A binder for this site on an EVE domain-containing protein from Halovivax has to cover a patch of leucine, alanine and isoleucine side chains while accommodating the acidic and basic groups around it. Burying hydrocarbon is generally favorable, but taking water away from a charge is costly unless a partner replaces it.

The target sequence is: MSNVFLARCESPAFDETVVSPVDLTSVPEAPDGLADGESVRFWGVSDGSRNESNFAKLEPDDLVLFFRDDAYVATGRVETTVEDDEGWASDAFETGEPFTMLYSLSAVEEIQVPRAKVNRLFDYSDSYEPHGLLRVNPSNVDGSLAAIELALQRVSE

The starting design, a 66-residue helical minibinder, is: MISVKELRKLLNELLKKYGSDKDDKGKDEAYELVKELEEFAKKFGSKLSKEAFETLKDFAKFILKL

A model of the two together, with the target as the first chain:
């Protein structure tokens, strides 16, 4: 059973590591297991018990919706997760918070969907927003992830 | 059998007829889109994989929620 996650992405790194792929030949060596080639898209979270709990639940092919400025601005599918104990991501990119846990992404699509519409999809209040990485309650994910992707793309501004 | 991937391609062709769901006019078009999806399901439902059929059903549901 695949999960949906909501992820805050307000730091400048987001445009450099998710919206655009990172060229690993142009940066210091990334943590082992982050990429299986010379290019990767990834995001991360900082230390904290809630972030650690949600990060531990990420599995390949899970859907992540990225939240910035009162809207969801991208979707992606989880490929792999890695620890970043040395702080590589935050040394190489302006992550705002010091990332210690990273996840790579495939099938990244840019969208522009107001917060309230996405919250309605998951039966959350219109003003709900993530503060880091949050797993959507599985009971509120009432359908296939492909259908969610298609519906968000259809209603995207 | 039509896979989820193939279903997405077929739906993209169908969706070219409909605008975005950005305003009140978008709501009316969403209801018309769902009617088209129901006709699509009548025509192609037996040829859809289990996963593709569930995706089509869920897509229609989500369009009406959004």

All structures and binding changes here are computational predictions, not observations. Each candidate is made from, and compared with, the best design so far, called the reference. Residues cited with numbers up to 66 are the binder's, and higher numbers are the target's.

## Candidate 1

Is L15S/D58S worth pursuing for binding? Yes, it is predicted to bind better, and it becomes the reference. In helix 1, Leu15 only rests against target Arg154, whereas Ser15 hydrogen-bonds to it. In helix 3, Ser58 keeps the aspartate's hydrogen bond to the Ser144 backbone while removing a negative charge near Asp142. Binder Leu11 and Ser20 also gain contacts. Either mutation could be responsible.

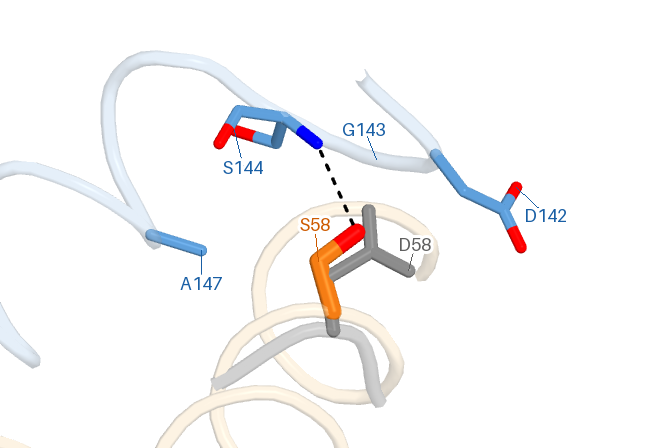
D58S beside target Asp142, Gly143 and Ser144, with the old side chain gray, the new one orange and target residues blue. Only one of the repeated predictions is pictured each time, with dashes for its possible hydrogen bonds; the text counts only contacts that most of the models share.

## Candidate 2

Would R8N/E29I/A30Q/F62Y make the complex more or less stable? Much less stable, by prediction. Asn8 loses the arginine's salt bridge to target Glu149. Tyr62 hydrogen-bonds to the Asp142 backbone but brings a hydroxyl into the largely nonpolar surroundings of Leu121, Ala147 and Ile148. Either change may outweigh Gln30's new hydrogen bond to Arg154.

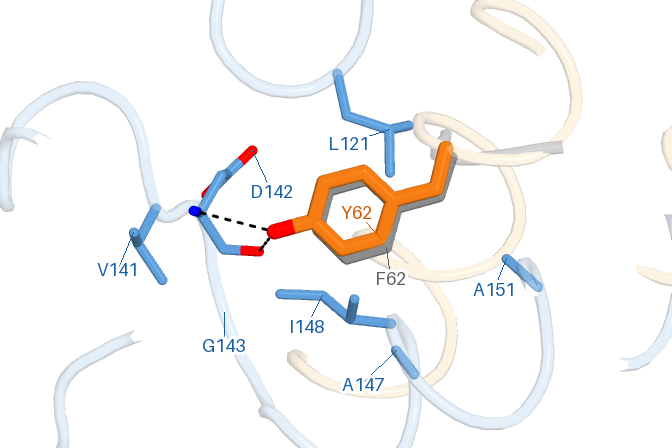
F62Y among target Leu121, Asp142, Ala147 and Ile148.

## Candidate 3

Is the S20I/T55V/F62M/L66R version a better binder than the reference? No, it is predicted to be far poorer, and it cannot be placed reliably on the target. The old contacts suggest why: valine cannot reproduce Thr55's hydrogen bond to target Ser144, methionine removes Phe62's ring, and arginine puts a charge where Leu66 meets Leu121 and Val155.

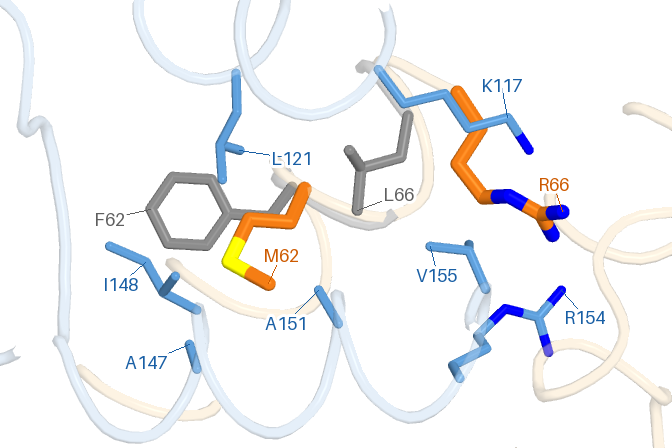
F62M/L66R laid onto the reference pose, near target Leu121, Ile148 and Val155.

## Candidate 4

True or false: with S20T/K22E/F62D, the binder no longer binds as well as the reference? True, predicted binding is much weaker, with no dependable arrangement of the complex. Aspartate would bury a charge where Phe62 meets target Leu121 and Ile148, and Glu22 could repel Glu157, the former partner of Lys22.

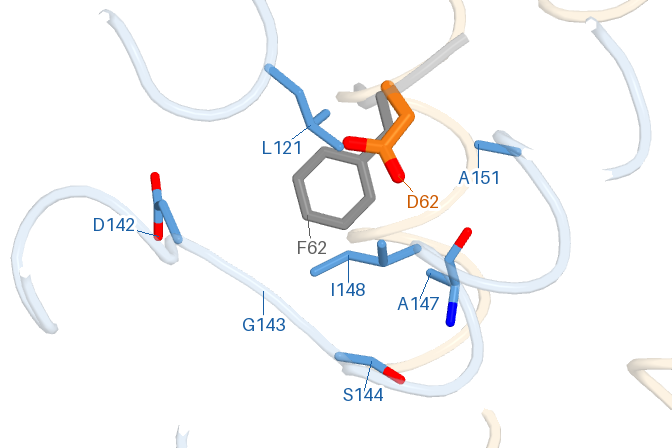
F62D laid onto the reference pose, near target Leu121, Asp142 and Ile148.

## Candidate 5

Does N12S/S20N/E29A hurt or help binding? It helps in the prediction, and all three mutations are carried forward. Ser12 grazes target Leu150, Ala29 remains marginal to Arg154, and Asn20 gives up the serine's hydrogen bond to that arginine's backbone. Binder Lys22 also loses its salt bridge. These contacts do not explain the gain.

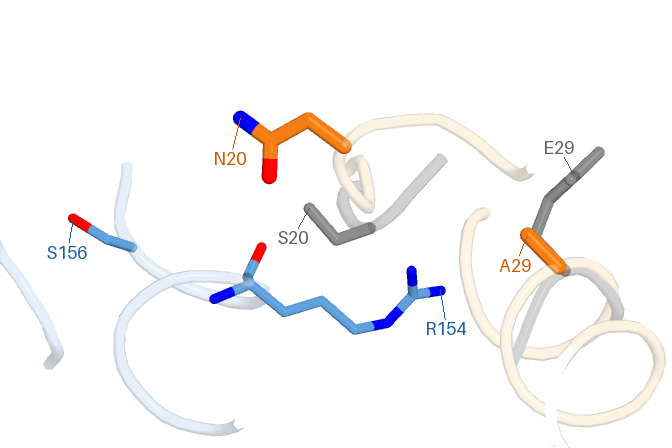
S20N/E29A near target Arg154 and Ser156, with the old binder laid onto the new pose.

## Candidate 6

Is R8K/N20S a stronger binder than the reference, or a weaker one? Neither, its computed binding is about equivalent, and the reference stays. Lys8 preserves the salt bridge to target Glu149 and the contacts with Ala146 and Leu150, so either long, positive side chain seems to serve. Residue 20 only brushes Arg154 in both designs.

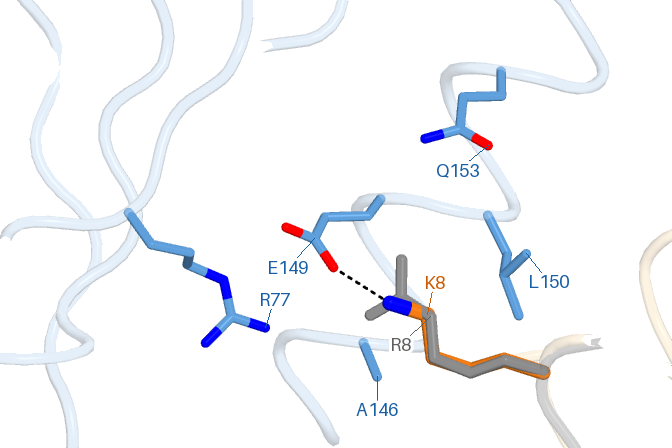
R8K beside target Arg77, Ala146, Glu149 and Leu150.

## Candidate 7

Is R8I/S58A/F62M/K65E worth pursuing? No, it is expected to bind far worse, and its position on the target is uncertain. The mutations remove the positive partners of target Glu149 and Asp123, along with Ser58's hydroxyl and Phe62's ring. Any of these losses could matter.

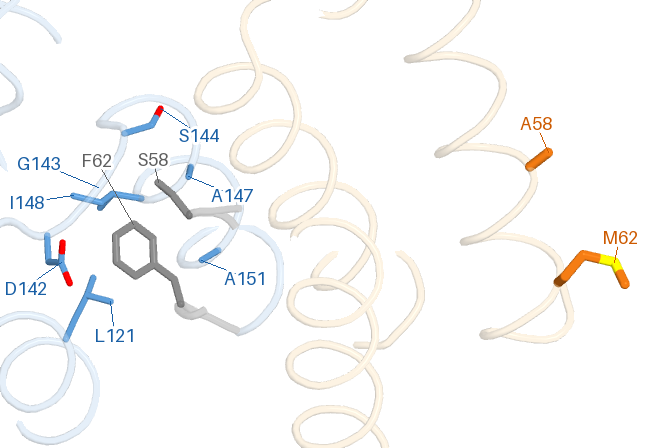
F62M/S58A laid onto the reference pose, near target Leu121, Ser144 and Ile148.

## Candidate 8

If L11Y goes into the binder, is the complex more or less stable? The modelled complex is far less stable. Leu11 lies against target Leu150; tyrosine keeps that contact, hydrogen-bonds to its backbone and reaches Arg154. The added contacts do not explain the loss, though the ring may be too bulky for this space.

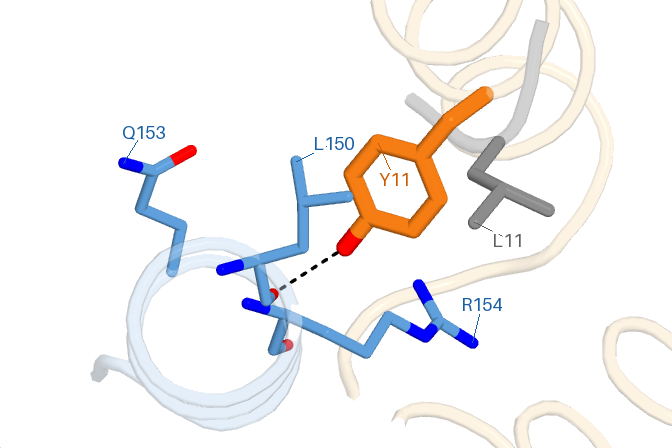
L11Y beside target Leu150, Gln153 and Arg154.

## Candidate 9

Does R8K/L33D/E54H/L66F give a better binder than the reference? No, a much poorer one is predicted. Asp33 trades leucine's packing against target Arg154 for a salt bridge, while binder Ser15 loses its hydrogen bond there. Phe66 meets the same residues as leucine and adds a backbone hydrogen bond to Arg120. Lys8 keeps its salt bridge, and His54 stays peripheral. Crowding at 66 or lost hydrophobic packing at 33 may be the cause.

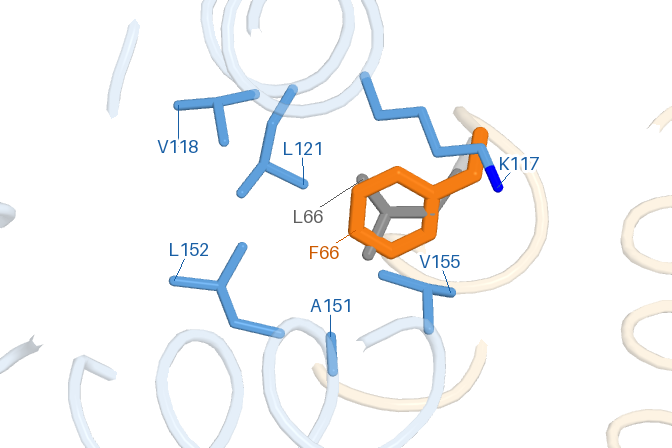
L66F among target Lys117, Leu121, Leu152 and Val155.

## Candidate 10

True or false: with R8K/G26S/S49T/L66V, the binder no longer binds as well as the reference? False, it is predicted to bind better, and it becomes the reference. Lys8 still pairs with target Glu149, and loop residues 26 and 49 make no lasting target contact. The smaller Val66 keeps Lys117, Leu121 and Val155 but releases Ala151 and Leu152, and binder Lys65 loses a hydrogen bond. Valine may fit more easily, but the contacts offer no clear explanation.

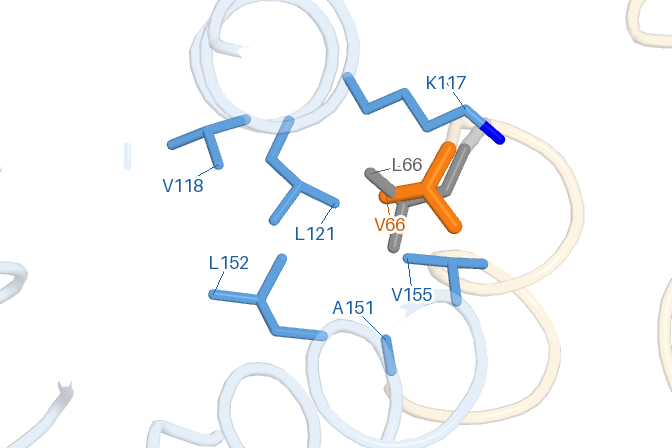
L66V among target Lys117, Leu121, Ala151 and Val155.

## Candidate 11

Does K65D hurt or help? It hurts predicted binding. Lys65, at the end of helix 3, lies along target Leu121 and forms a salt bridge with Asp123. The short aspartate only skims Arg120 and Leu121, and its charge matches that of Asp123. This single mutation suggests that lysine's reach and charge are useful.

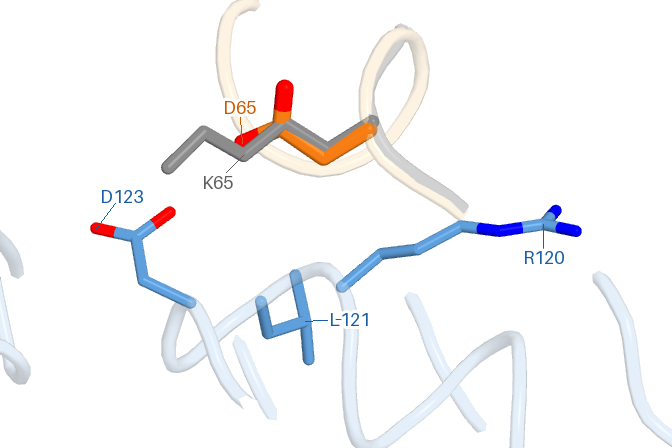
K65D beside target Arg120, Leu121 and Asp123.

## Candidate 12

Which describes S15T/A30G/L33V/E54L, a stronger binder or a weaker one? A far weaker one, as computed. Thr15 touches target Arg154 without serine's hydrogen bond, Val33 scarcely reaches it, and Leu54 loses a faint contact with Ser144. Poorer support for Arg154, or glycine loosening helix 2, may outweigh the contacts binder Asn20 gains.

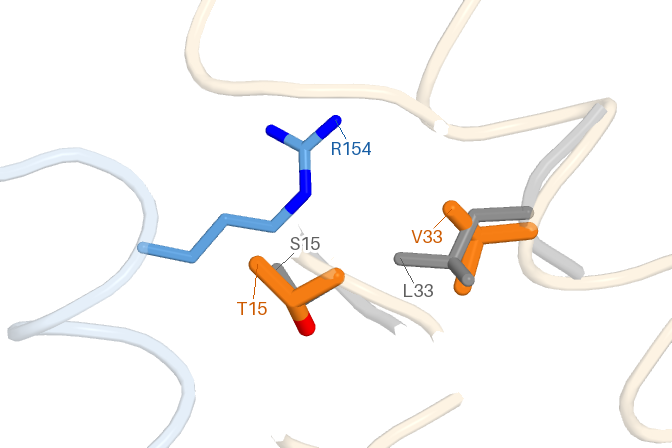
S15T/L33V around target Arg154.

## Candidate 13

Is F59Y worth pursuing? Not for binding, which is predicted to be essentially unchanged, so Phe59 stays. Both rings cover target Leu150 and Ala151, suggesting that this helix 3 position tolerates the hydroxyl. Binder Ser15 loses its hydrogen bond to Arg154 without evident cost.

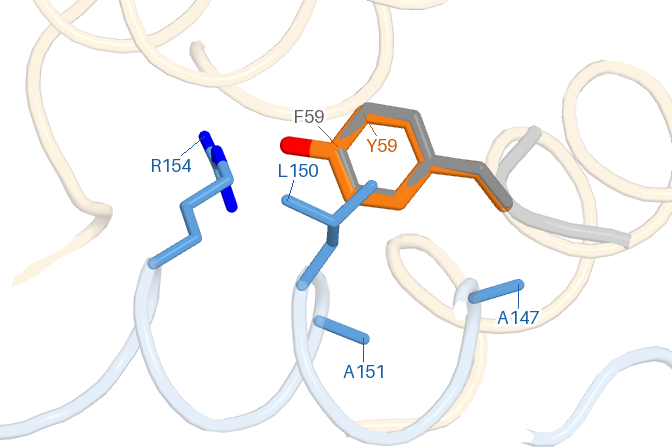
F59Y beside target Ala147, Leu150 and Ala151.

## Candidate 14

Would N20D/D24Q/A29D/K65D leave the complex more or less stable? Far less stable in the prediction, with no trustworthy binding geometry. Gln24 cannot keep the aspartate's salt bridge to target Arg120, and Asp65 cannot pair with Asp123. Losing both is a plausible cause, although the effects at 20 and 29 cannot be separated out.

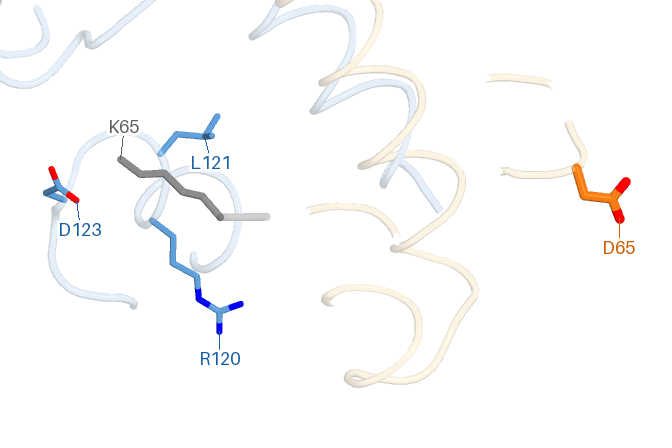
K65D laid onto the reference pose, near target Arg120, Leu121 and Asp123.

## Candidate 15

Is the version with A29D alone a better binder than the reference? Yes, it is the better predicted binder and becomes the reference. Asp29 in helix 2, like alanine, hardly contacts target Arg154. However, binder Asp21 gains a salt bridge to that arginine as Ser15 lets go, and Asp24 settles against Lys117. The added negative charge may suit this basic region, even though binder Lys27 now approaches Arg120. A helpful mutation can thus hide in an unfavorable combination.

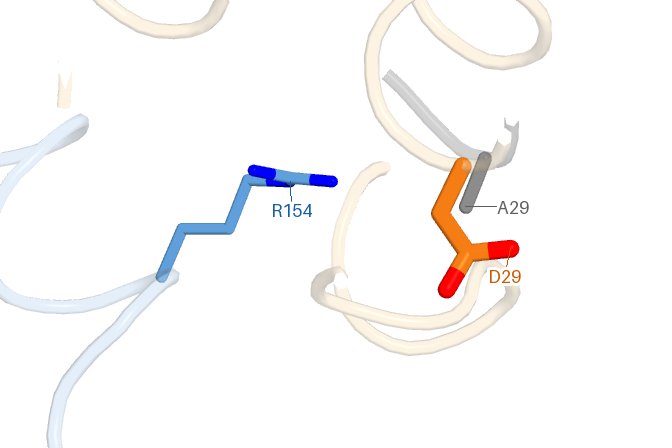
A29D near target Arg154.

## Candidate 16

True or false: with L11F/S58T/F59I/F62Y, the binder no longer matches the reference? True, its modelled binding is much weaker. Thr58 loses the hydrogen bond to the target's Ser144 backbone, Ile59 shifts from Ala151 toward Ala147, and Tyr62 again bonds to the Asp142 backbone while leaving Gly143. Phe11 extends to Arg154, which loses its salt bridge with binder Asp21. The ring at 11 echoes L11Y, but no mutation is isolated here.

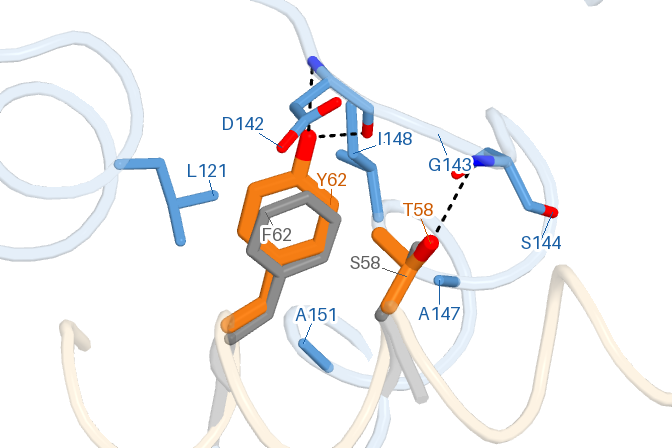
F62Y/S58T near target Leu121, Asp142, Gly143 and Ser144.

## Candidate 17

Does K8I/D24N/K65R hurt or help? It hurts predicted binding greatly. Ile8 loses the salt bridge to target Glu149, and Asn24 the one to Arg120. Arg65 holds on to Leu121 but, although positive, does not pair with Asp123. Binder Asp21 also parts from Arg154. Ser15's regained hydrogen bonding apparently cannot offset these lost charge pairs.

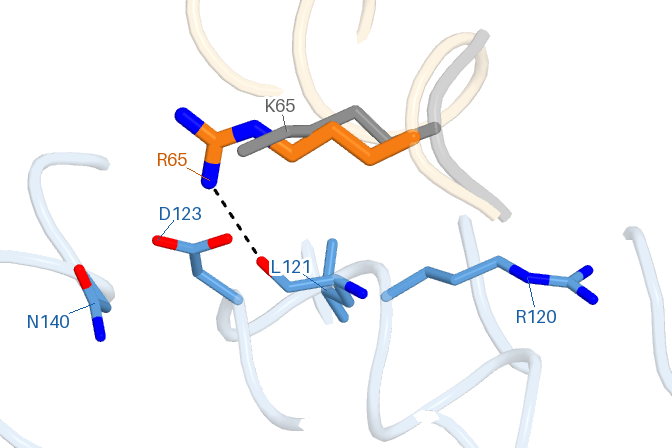
K65R beside target Arg120, Leu121 and Asp123.

## Candidate 18

Is K8A/D29R a stronger or a weaker binder than the reference? A much weaker one, by prediction. Ala8 cannot pair with target Glu149 and only grazes Leu150. Arg29 brings positive charge near Arg154, and binder Asp21 and Asp24 lose their salt bridges. Both mutations plausibly spoil the match of charges.

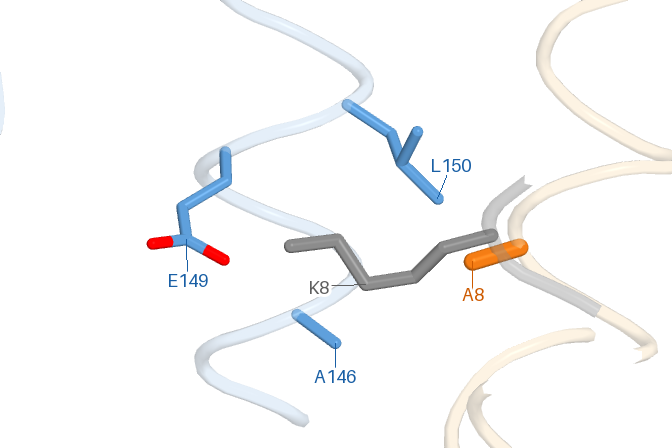
K8A beside target Ala146, Glu149 and Leu150.

## What the target favors

The best design overall is candidate 15, with a confidently modelled interface and far better predicted binding than the start. It carries R8K/N12S/L15S/S20N/G26S/E29D/S49T/D58S/L66V.

Its sequence is: MISVKELKKLLSELSKKYGNDKDDKSKDDAYELVKELEEFAKKFGSKLTKEAFETLKSFAKFILKV

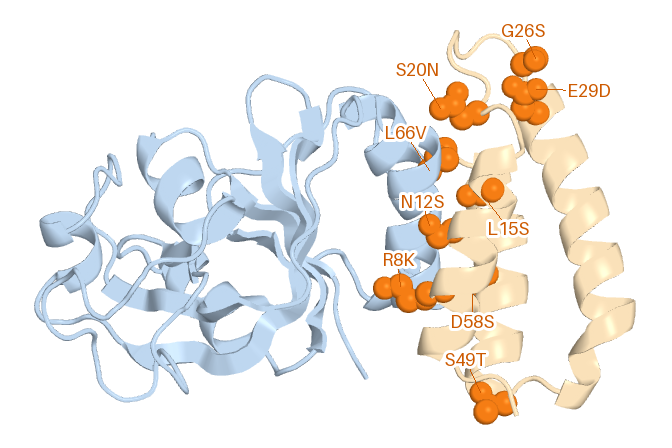
The whole final complex, with the target pale blue, the binder pale orange and side chains that differ from the start as orange spheres.

The predictions favor a hydrophobic center on binder helix 3: Phe62 against target Leu121, Ala147 and Ile148, phenylalanine or tyrosine at 59 over Leu150 and Ala151, and aliphatic residues at 63 and 66. Every candidate replacing Phe62 fares far worse, although none changes it alone. Beside this center, the small polar Thr55 and Ser58 hydrogen-bond to target Ser144, while Leu11 and Leu33 contribute packing from the other helices.

Around the edge, they favor complementary charges: lysine or arginine at 8 for target Glu149, lysine at 65 for Asp123, and aspartates at 21, 24 and 29 toward Arg154 and Arg120. They argue against an aromatic ring at 11, an acid at 65 and, less certainly, charges in place of the hydrophobic residues at 33, 62 and 66. An extra hydrogen bond or salt bridge does not by itself ensure better predicted binding.